# Designing a minibinder for a TetR-type protein

How does a small protein hold on to a helical surface where lysines, acidic residues and asparagines lie among alanines, a methionine and a tyrosine? It has to cover the nonpolar patches while finding partners for any polar groups it shields from water. That is the problem posed by this site on an HTH tetR-type domain-containing protein.

Target sequence: MTGQVRTVDGRVAGRRGQATRQKLLDCLSEMLSSSPYRDVKVIDVARRAGTSPATFYQYFPDVEGAVLEIAESMAKEGASLTELVAGRSWTGKAAWQTAEDLVEGFLAFWRKNDAILRVVDLGAAEGDKRFYKIRMKILNSVNNSLADAIKDLQSRGRVGKDVNAAAVAGSLVAMLASVAGHQKGFQSWGVKQSELKPSLALLVHLGVTGKKPTK

Starting binder, 68 residues: RRRRFSASSEDVDRLLSRVDASDDDLISDEDLDEMIELMEANGFDPYDAFFFGFGVKAILEALAEALR

Structure prediction before any mutation:
Amino acid sequence: MTGQVRTVDGRVAGRRGQATRQKLLDCLSEMLSSSPYRDVKVIDVARRAGTSPATFYQYFPDVEGAVLEIAESMAKEGASLTELVAGRSWTGKAAWQTAEDLVEGFLAFWRKNDAILRVVDLGAAEGDKRFYKIRMKILNSVNNSLADAIKDLQSRGRVGKDVNAAAVAGSLVAMLASVAGHQKGFQSWGVKQSELKPSLALLVHLGVTGKKPTK
Amino acid sequence: RRRRFSASSEDVDRLLSRVDASDDDLISDEDLDEMIELMEANGFDPYDAFFFGFGVKAILEALAEALR
């Protein structure tokens, strides 16, 4: 993590304080894997981190504030999903690889961040602006890049000008995020991961290019 | 702090220009808050944009068109 660590009152934390703050966040992240964040108590987070509730309150106003910080850090990692689209080819054989890489990027990101993304998705669905701002930060750049890729294909005569690039990109991103968040459920339906990934890649390829993969 | 409901088309165009000119890393909290306020002031639900995964630029373009 970059930058200075500060207490709630604005003072700069020393190295010991920075390590303690990070340990509190790490312990909270572990607890989110087995408990809804609304059931997590400060005393339990502090105990797991080997410190006190008073120390917790030096860094965070409550559990929710600490959860939001975990989510913001994750969102910075998720902004890199755009690299799977930006500057990549959507023509010929390369288009299939681009589609597969994008799908795997979404699946892997959700697998890595399952617990915190579940919290973000629930908070966003409840209308909490803090949580849906985080979700928009994750998806904005990749959404823009995908829309730009479609517009580029339109400008080169490969996709019809009557296609609404923003609507297609938004629909594909919504599909990828939703399926990635529920990928374990597909196994319950008898769809293996080895079948899910190429199935999603087909839908992405068709959506972006309007064409079946060439190879 | 409450904002006056004003000639929103110019406000949307100004925000869109700022978003267009910026790096495609993270959009700032200030710009997101302004977009949300503009949507709500004009009767749009920001949650729908979130659910469908629309990018900030596409949302602002649609809002600007709706206000012309």

All structures and binding outcomes described here are computed predictions, not measurements.

## Glycine 55 to serine

What happens when a loop glycine gains a small polar side chain? Predicted affinity increases. Gly55 only brushes the target's Asn140, Asn143 and Asn144, whereas serine rests against Asn143 and hydrogen bonds to Asn144. A hydroxyl probably suits this cluster of amides, and the candidate becomes the running best.

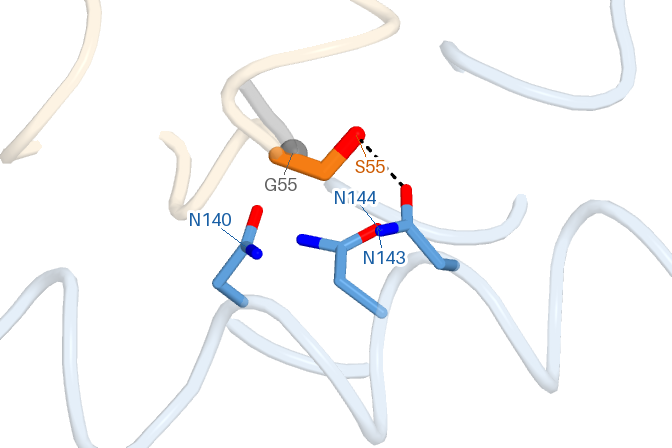
Glycine 55 to serine, with the old residue in gray, the new in orange, and target Asn140, Asn143 and Asn144 in blue. Here and below, any dashes link polar atoms that lie close in one sampled model; the text counts only contacts that most of the models share.

## Aspartate 29 to tryptophan, tyrosine 47 to leucine

What if helix 2 gains an aromatic side chain while helix 3 gives one up? The pair is expected to hurt and is dropped. Asp29 forms salt bridges with target Lys133 and Lys137, and Tyr47 lies against target Ala125, but the candidate cannot be placed reliably. Lost charge pairing is a plausible cause, though either mutation could be responsible.

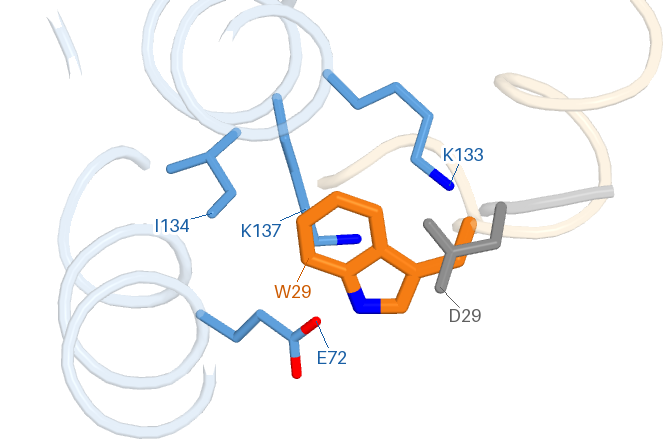
Aspartate 29 to tryptophan, near target Glu72, Lys133 and Lys137.

## Aspartate 33 to glutamine, phenylalanine 50 to leucine

How does a neutral amide in helix 2 fare alongside a smaller hydrophobe in helix 3? Predicted affinity decreases, so neither is kept. Asp33's salt bridge to target Lys133 fades to a glancing contact. Leu50 retains phenylalanine's packing against target Ala124, Tyr132 and Arg135 and adds a backbone hydrogen bond to Arg135. Suspicion falls on the lost charge, although it is not tested alone.

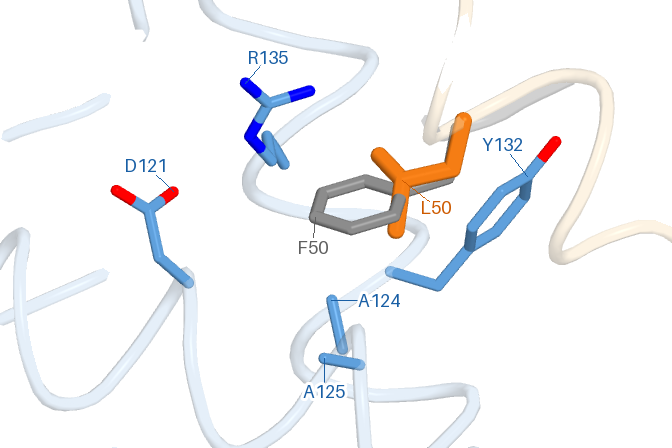
Phenylalanine 50 to leucine, near target Ala124, Tyr132 and Arg135.

## Tyrosine 47 to phenylalanine

Does the hydroxyl on this helix 3 ring matter? Predicted binding is essentially unchanged without it. Phenylalanine still meets target Ala125 and also reaches Ala124, suggesting that the ring does the work against these small nonpolar residues. The running best keeps tyrosine.

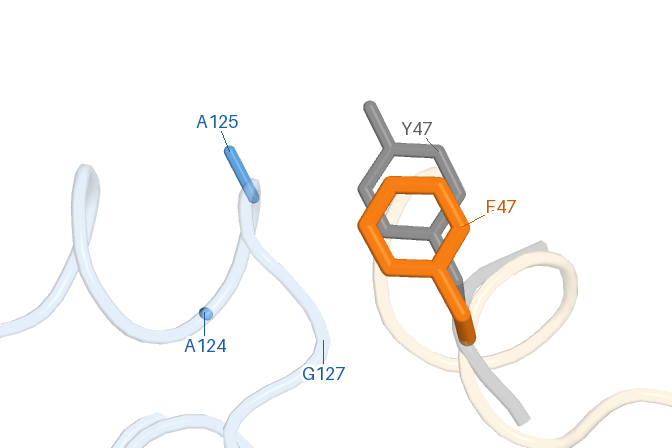
Tyrosine 47 to phenylalanine, beside target Ala124, Ala125 and Gly127.

## Phenylalanine 50 to methionine

Can a flexible chain stand in for this ring in helix 3? Predicted affinity stays about level, and the mutation is not adopted. Methionine covers the same target residues, Ala124, Tyr132 and Arg135, so aromaticity seems unnecessary. A new backbone hydrogen bond to Arg135 brings no evident gain.

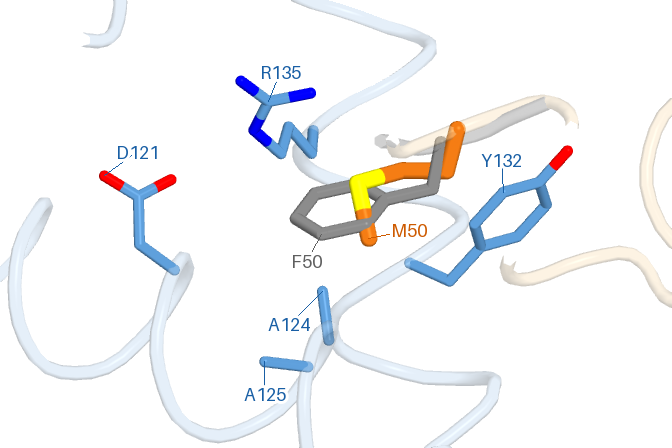
Phenylalanine 50 to methionine, beside target Ala124, Tyr132 and Arg135.

## Leucine 32 to arginine

What does a positive charge do here in helix 2? It is predicted to weaken binding greatly and is rejected. Leu32 nestles against target Lys133, Met136 and Lys137, while the arginine candidate finds no dependable placement. Lysines offer nonpolar stems but positive tips, so arginine probably spoils the packing and adds repulsion.

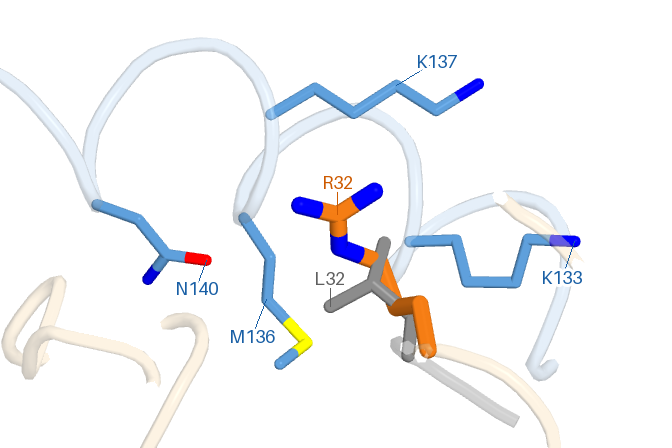
Leucine 32 to arginine, with target Lys133, Met136 and Lys137.

## Phenylalanine 51 to methionine, lysine 57 to arginine

What comes of two conservative swaps in helices 3 and 4? Together they are expected to help, and both are carried forward. Phe51 only grazes target Ala174, whereas Met51 lies against target Ala124 and Arg135. Arg57, like the lysine, sits near the target's positive Lys151, but it also forms a salt bridge with Asp148, leans on Asn144 and hydrogen bonds to that residue's backbone. Both positions gain contacts, so the credit cannot be divided.

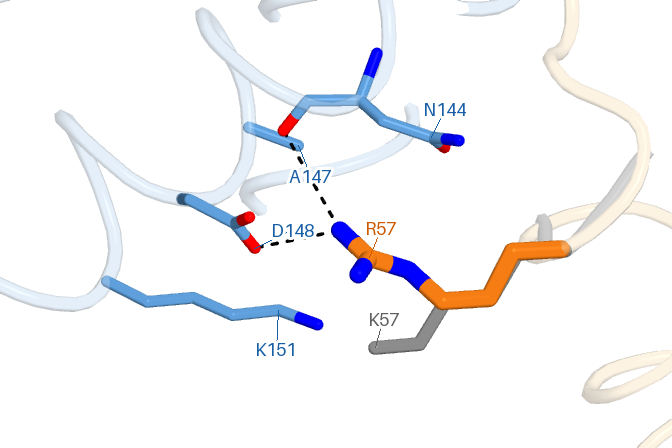
Lysine 57 to arginine, with target Asn144, Asp148 and Lys151.

## Leucine 32 to asparagine

How does an uncharged polar residue fare at this helix 2 position? Predicted affinity decreases sharply, and leucine stays. Its contacts with target Lys133, Met136 and Lys137 give way to an uncertain binding arrangement. Since asparagine is neutral, lost hydrophobic packing accounts for both this result and arginine's better than repulsion alone does.

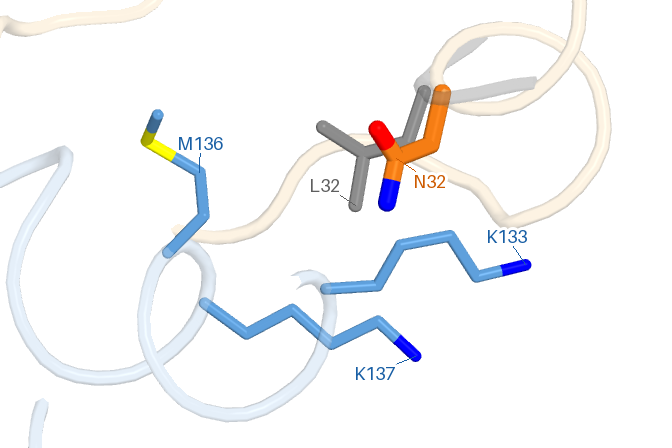
Leucine 32 to asparagine, overlaid on the earlier design's pose beside target Lys133, Met136 and Lys137.

## Aspartate 25 to leucine, phenylalanine 50 to methionine

What if methionine returns to helix 3 together with a loop leucine? The combination is predicted to strengthen binding and becomes the running best. Asp25 has no lasting partner, while Leu25 hydrogen bonds through its backbone to target Ser141. Met50 keeps the ring's current target neighbors, Tyr132, Lys133 and Met136, and the binder's Met51 gains a backbone hydrogen bond to target Arg135. Methionine's earlier neutral result hints at a role for Leu25, but the surrounding sequence has since changed.

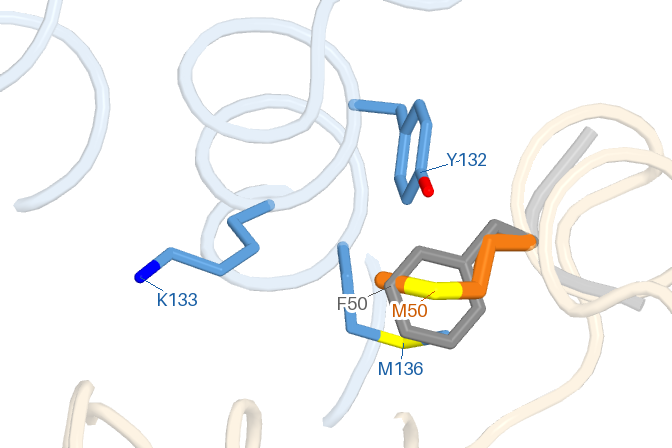
Phenylalanine 50 to methionine, against target Tyr132, Lys133 and Met136.

## Phenylalanine 54 to leucine

What follows from shrinking this loop side chain? It is expected to hurt badly and is set aside. Phe54 only skims target Met136, Asn143, Ala166 and Ala167, yet with leucine the binder has no convincing position on the target. Such light contacts do not explain so large a loss.

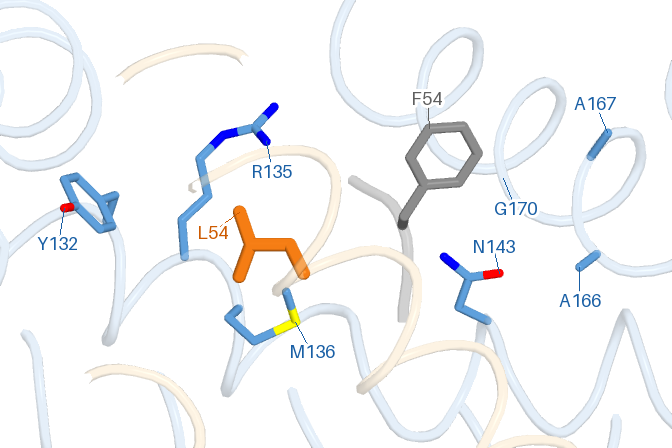
Phenylalanine 54 to leucine, overlaid on the earlier design's pose near target Met136, Asn143, Ala166 and Ala167.

## Phenylalanine 52 to serine

And if a ring at the end of helix 3 becomes small and polar? Predicted affinity increases, and serine is kept. Packing against target Ala174 disappears, as does Met51's backbone hydrogen bond. However, the binder's Phe54 now settles against target Ala166 and Ala167, and its Asp29 against target Lys133. Removing bulk may let other residues seat better.

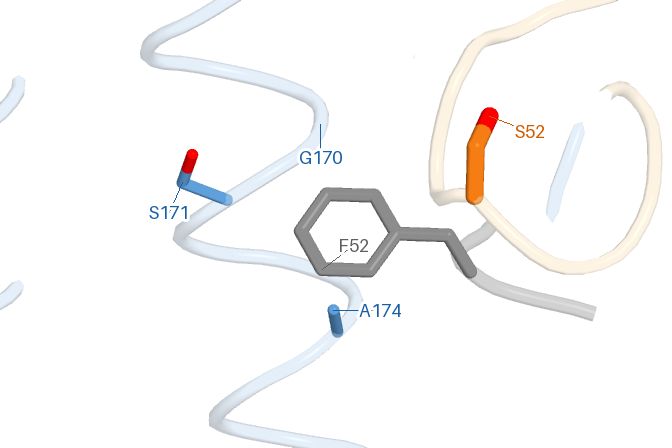
Phenylalanine 52 to serine, near target Gly170, Ser171 and Ala174.

## Tyrosine 47 to tryptophan, phenylalanine 54 to leucine

How does the loop leucine fare when paired with a larger ring in helix 3? The two are predicted to strengthen binding, and both join the running best. Trp47 retains tyrosine's contacts with target Ala125, Gly127 and Tyr132 and adds a hydrogen bond to the backbone of Ala124, presumably through its indole NH. Leu54 touches target Ala166 and Ala167 more lightly than phenylalanine, and the binder's Leu25 loses its backbone hydrogen bond. Tryptophan may offset a cost of leucine, or Ser52 may have changed what the loop tolerates.

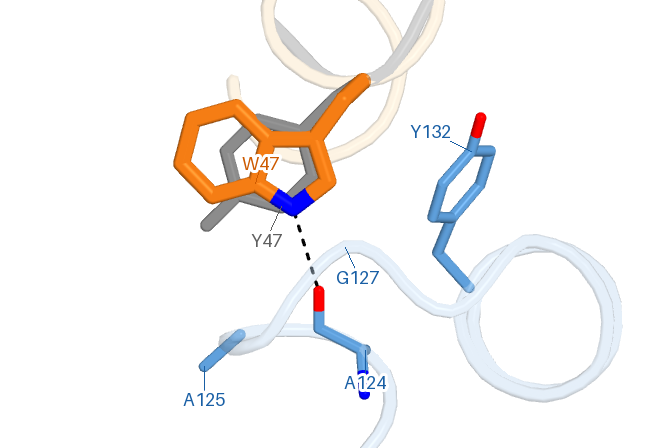
Tyrosine 47 to tryptophan, with target Ala124, Ala125, Gly127 and Tyr132.

## Isoleucine 36 to leucine

Does moving a methyl branch in helix 2 make a difference? It is expected to hurt, so isoleucine remains. Leucine keeps contact with target Lys129 but trades Lys133 for Tyr132. Meanwhile, the binder's Trp47 loses its hydrogen bond and its own contact with Tyr132, suggesting that the new shape disturbs nearby packing.

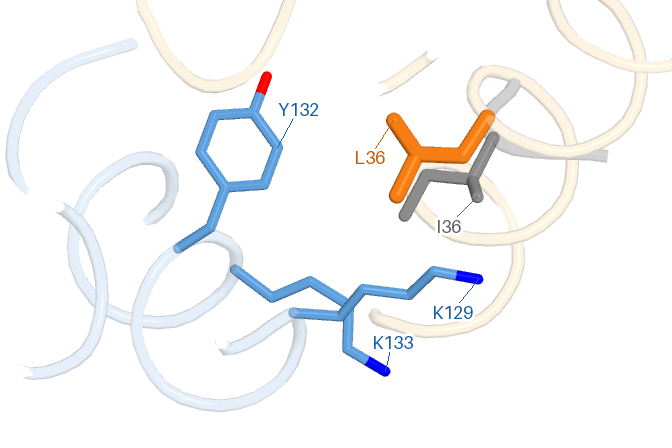
Isoleucine 36 to leucine, among target Lys129, Tyr132 and Lys133.

## Leucine 32 to threonine, methionine 50 to glutamine

What happens when helices 2 and 3 each exchange a hydrophobe for a polar residue? Predicted affinity decreases steeply, and the candidate is discarded. Thr32 meets target Tyr132 and Lys133 but gives up leucine's contact with Lys137. Gln50 leaves Lys133 and hydrogen bonds to target Arg135 and the backbone of Tyr132. Elsewhere in the binder, Asp29 loses its salt bridge to Lys133 and Trp47 its hydrogen bond. The new bonds apparently cannot repay these losses, though neither mutation is isolated.

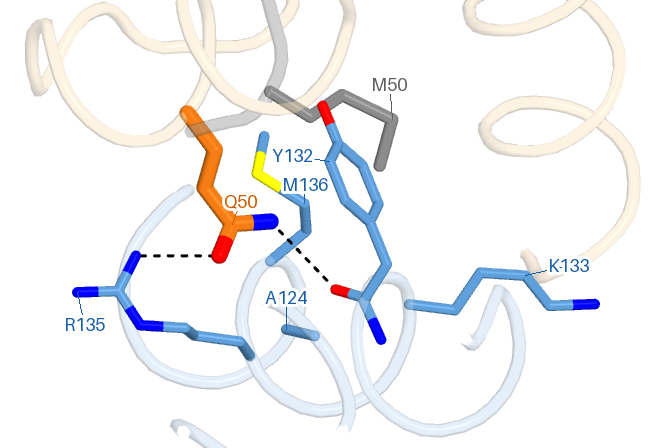
Methionine 50 to glutamine, with target Tyr132, Lys133, Arg135 and Met136.

## Leucine 32 to tyrosine

Can an aromatic side chain serve at this helix 2 position? It is predicted to weaken binding severely, leaving the running best unchanged. Leucine fits against target Lys133 and Lys137, whereas tyrosine yields no trustworthy complex. Its ring offers ample nonpolar surface, so size and shape probably matter here too.

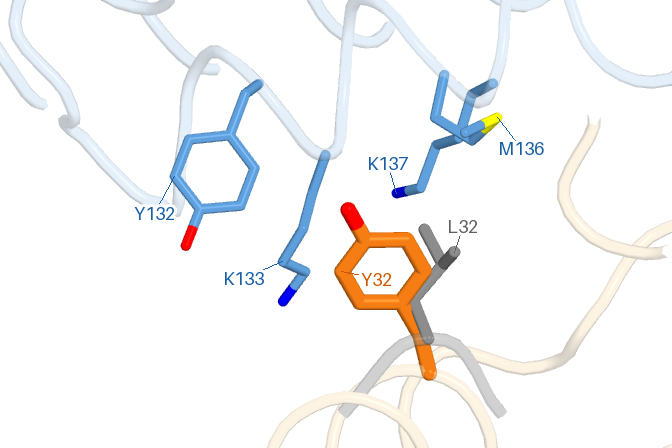
Leucine 32 to tyrosine, overlaid on the earlier design's pose beside target Lys133, Met136 and Lys137.

## Arginine 57 to isoleucine

What if helix 4 trades this charge for a branched hydrophobe? The mutation is expected to hurt greatly, and arginine is retained. Isoleucine makes only faint contact with target Asn140 and Asn144. Losing the Asp148 salt bridge and the hydrogen bond to Asn144 likely outweighs any relief from repulsion by target Lys151.

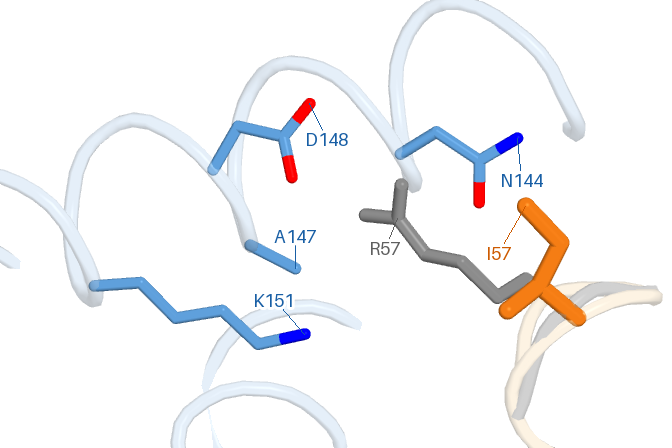
Arginine 57 to isoleucine, near target Asn144, Asp148 and Lys151.

## What this target wants from a binder

The best design overall is the candidate that introduces Trp47 and Leu54, and it also carries Leu25, Met50, Met51, Ser52, Ser55 and Arg57. Its predicted binding is far stronger than the starting design's, and its interface is modelled with confidence.

Final sequence: RRRRFSASSEDVDRLLSRVDASDDLLISDEDLDEMIELMEANGFDPWDAMMSGLSVRAILEALAEALR

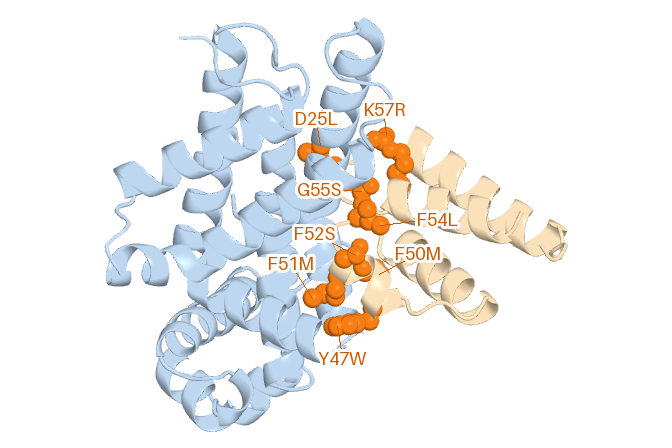
The final complex, with the target in pale blue, the binder in pale orange, and side chains that differ from the start as orange spheres.

In the binder's helix 2, the predictions favor aliphatic Leu32 and Ile36 against the target's lysines, with acidic Asp29 and Asp33 pairing with the charges. In helix 3, they favor an aromatic residue at 47, with tryptophan able to bond to the target backbone, and nonpolar chains at 50 and 51 over the patch around target Tyr132, Arg135 and Met136. Small, polar serine is preferred to phenylalanine at 52.

Toward the target's asparagines and Asp148, the preference turns to hydrogen bonds and charge pairing, supplied by the binder's Ser55 and Arg57 and the backbones of Gly53 and Val56.

The predictions argue against polar or bulky replacements for Leu32, altered branching at 36 and a hydrophobe at 57, and more tentatively against removing the acids at 29 and 33. Position 54 calls for caution, since leucine there is predicted to be very costly in one sequence yet belongs to an improvement in another.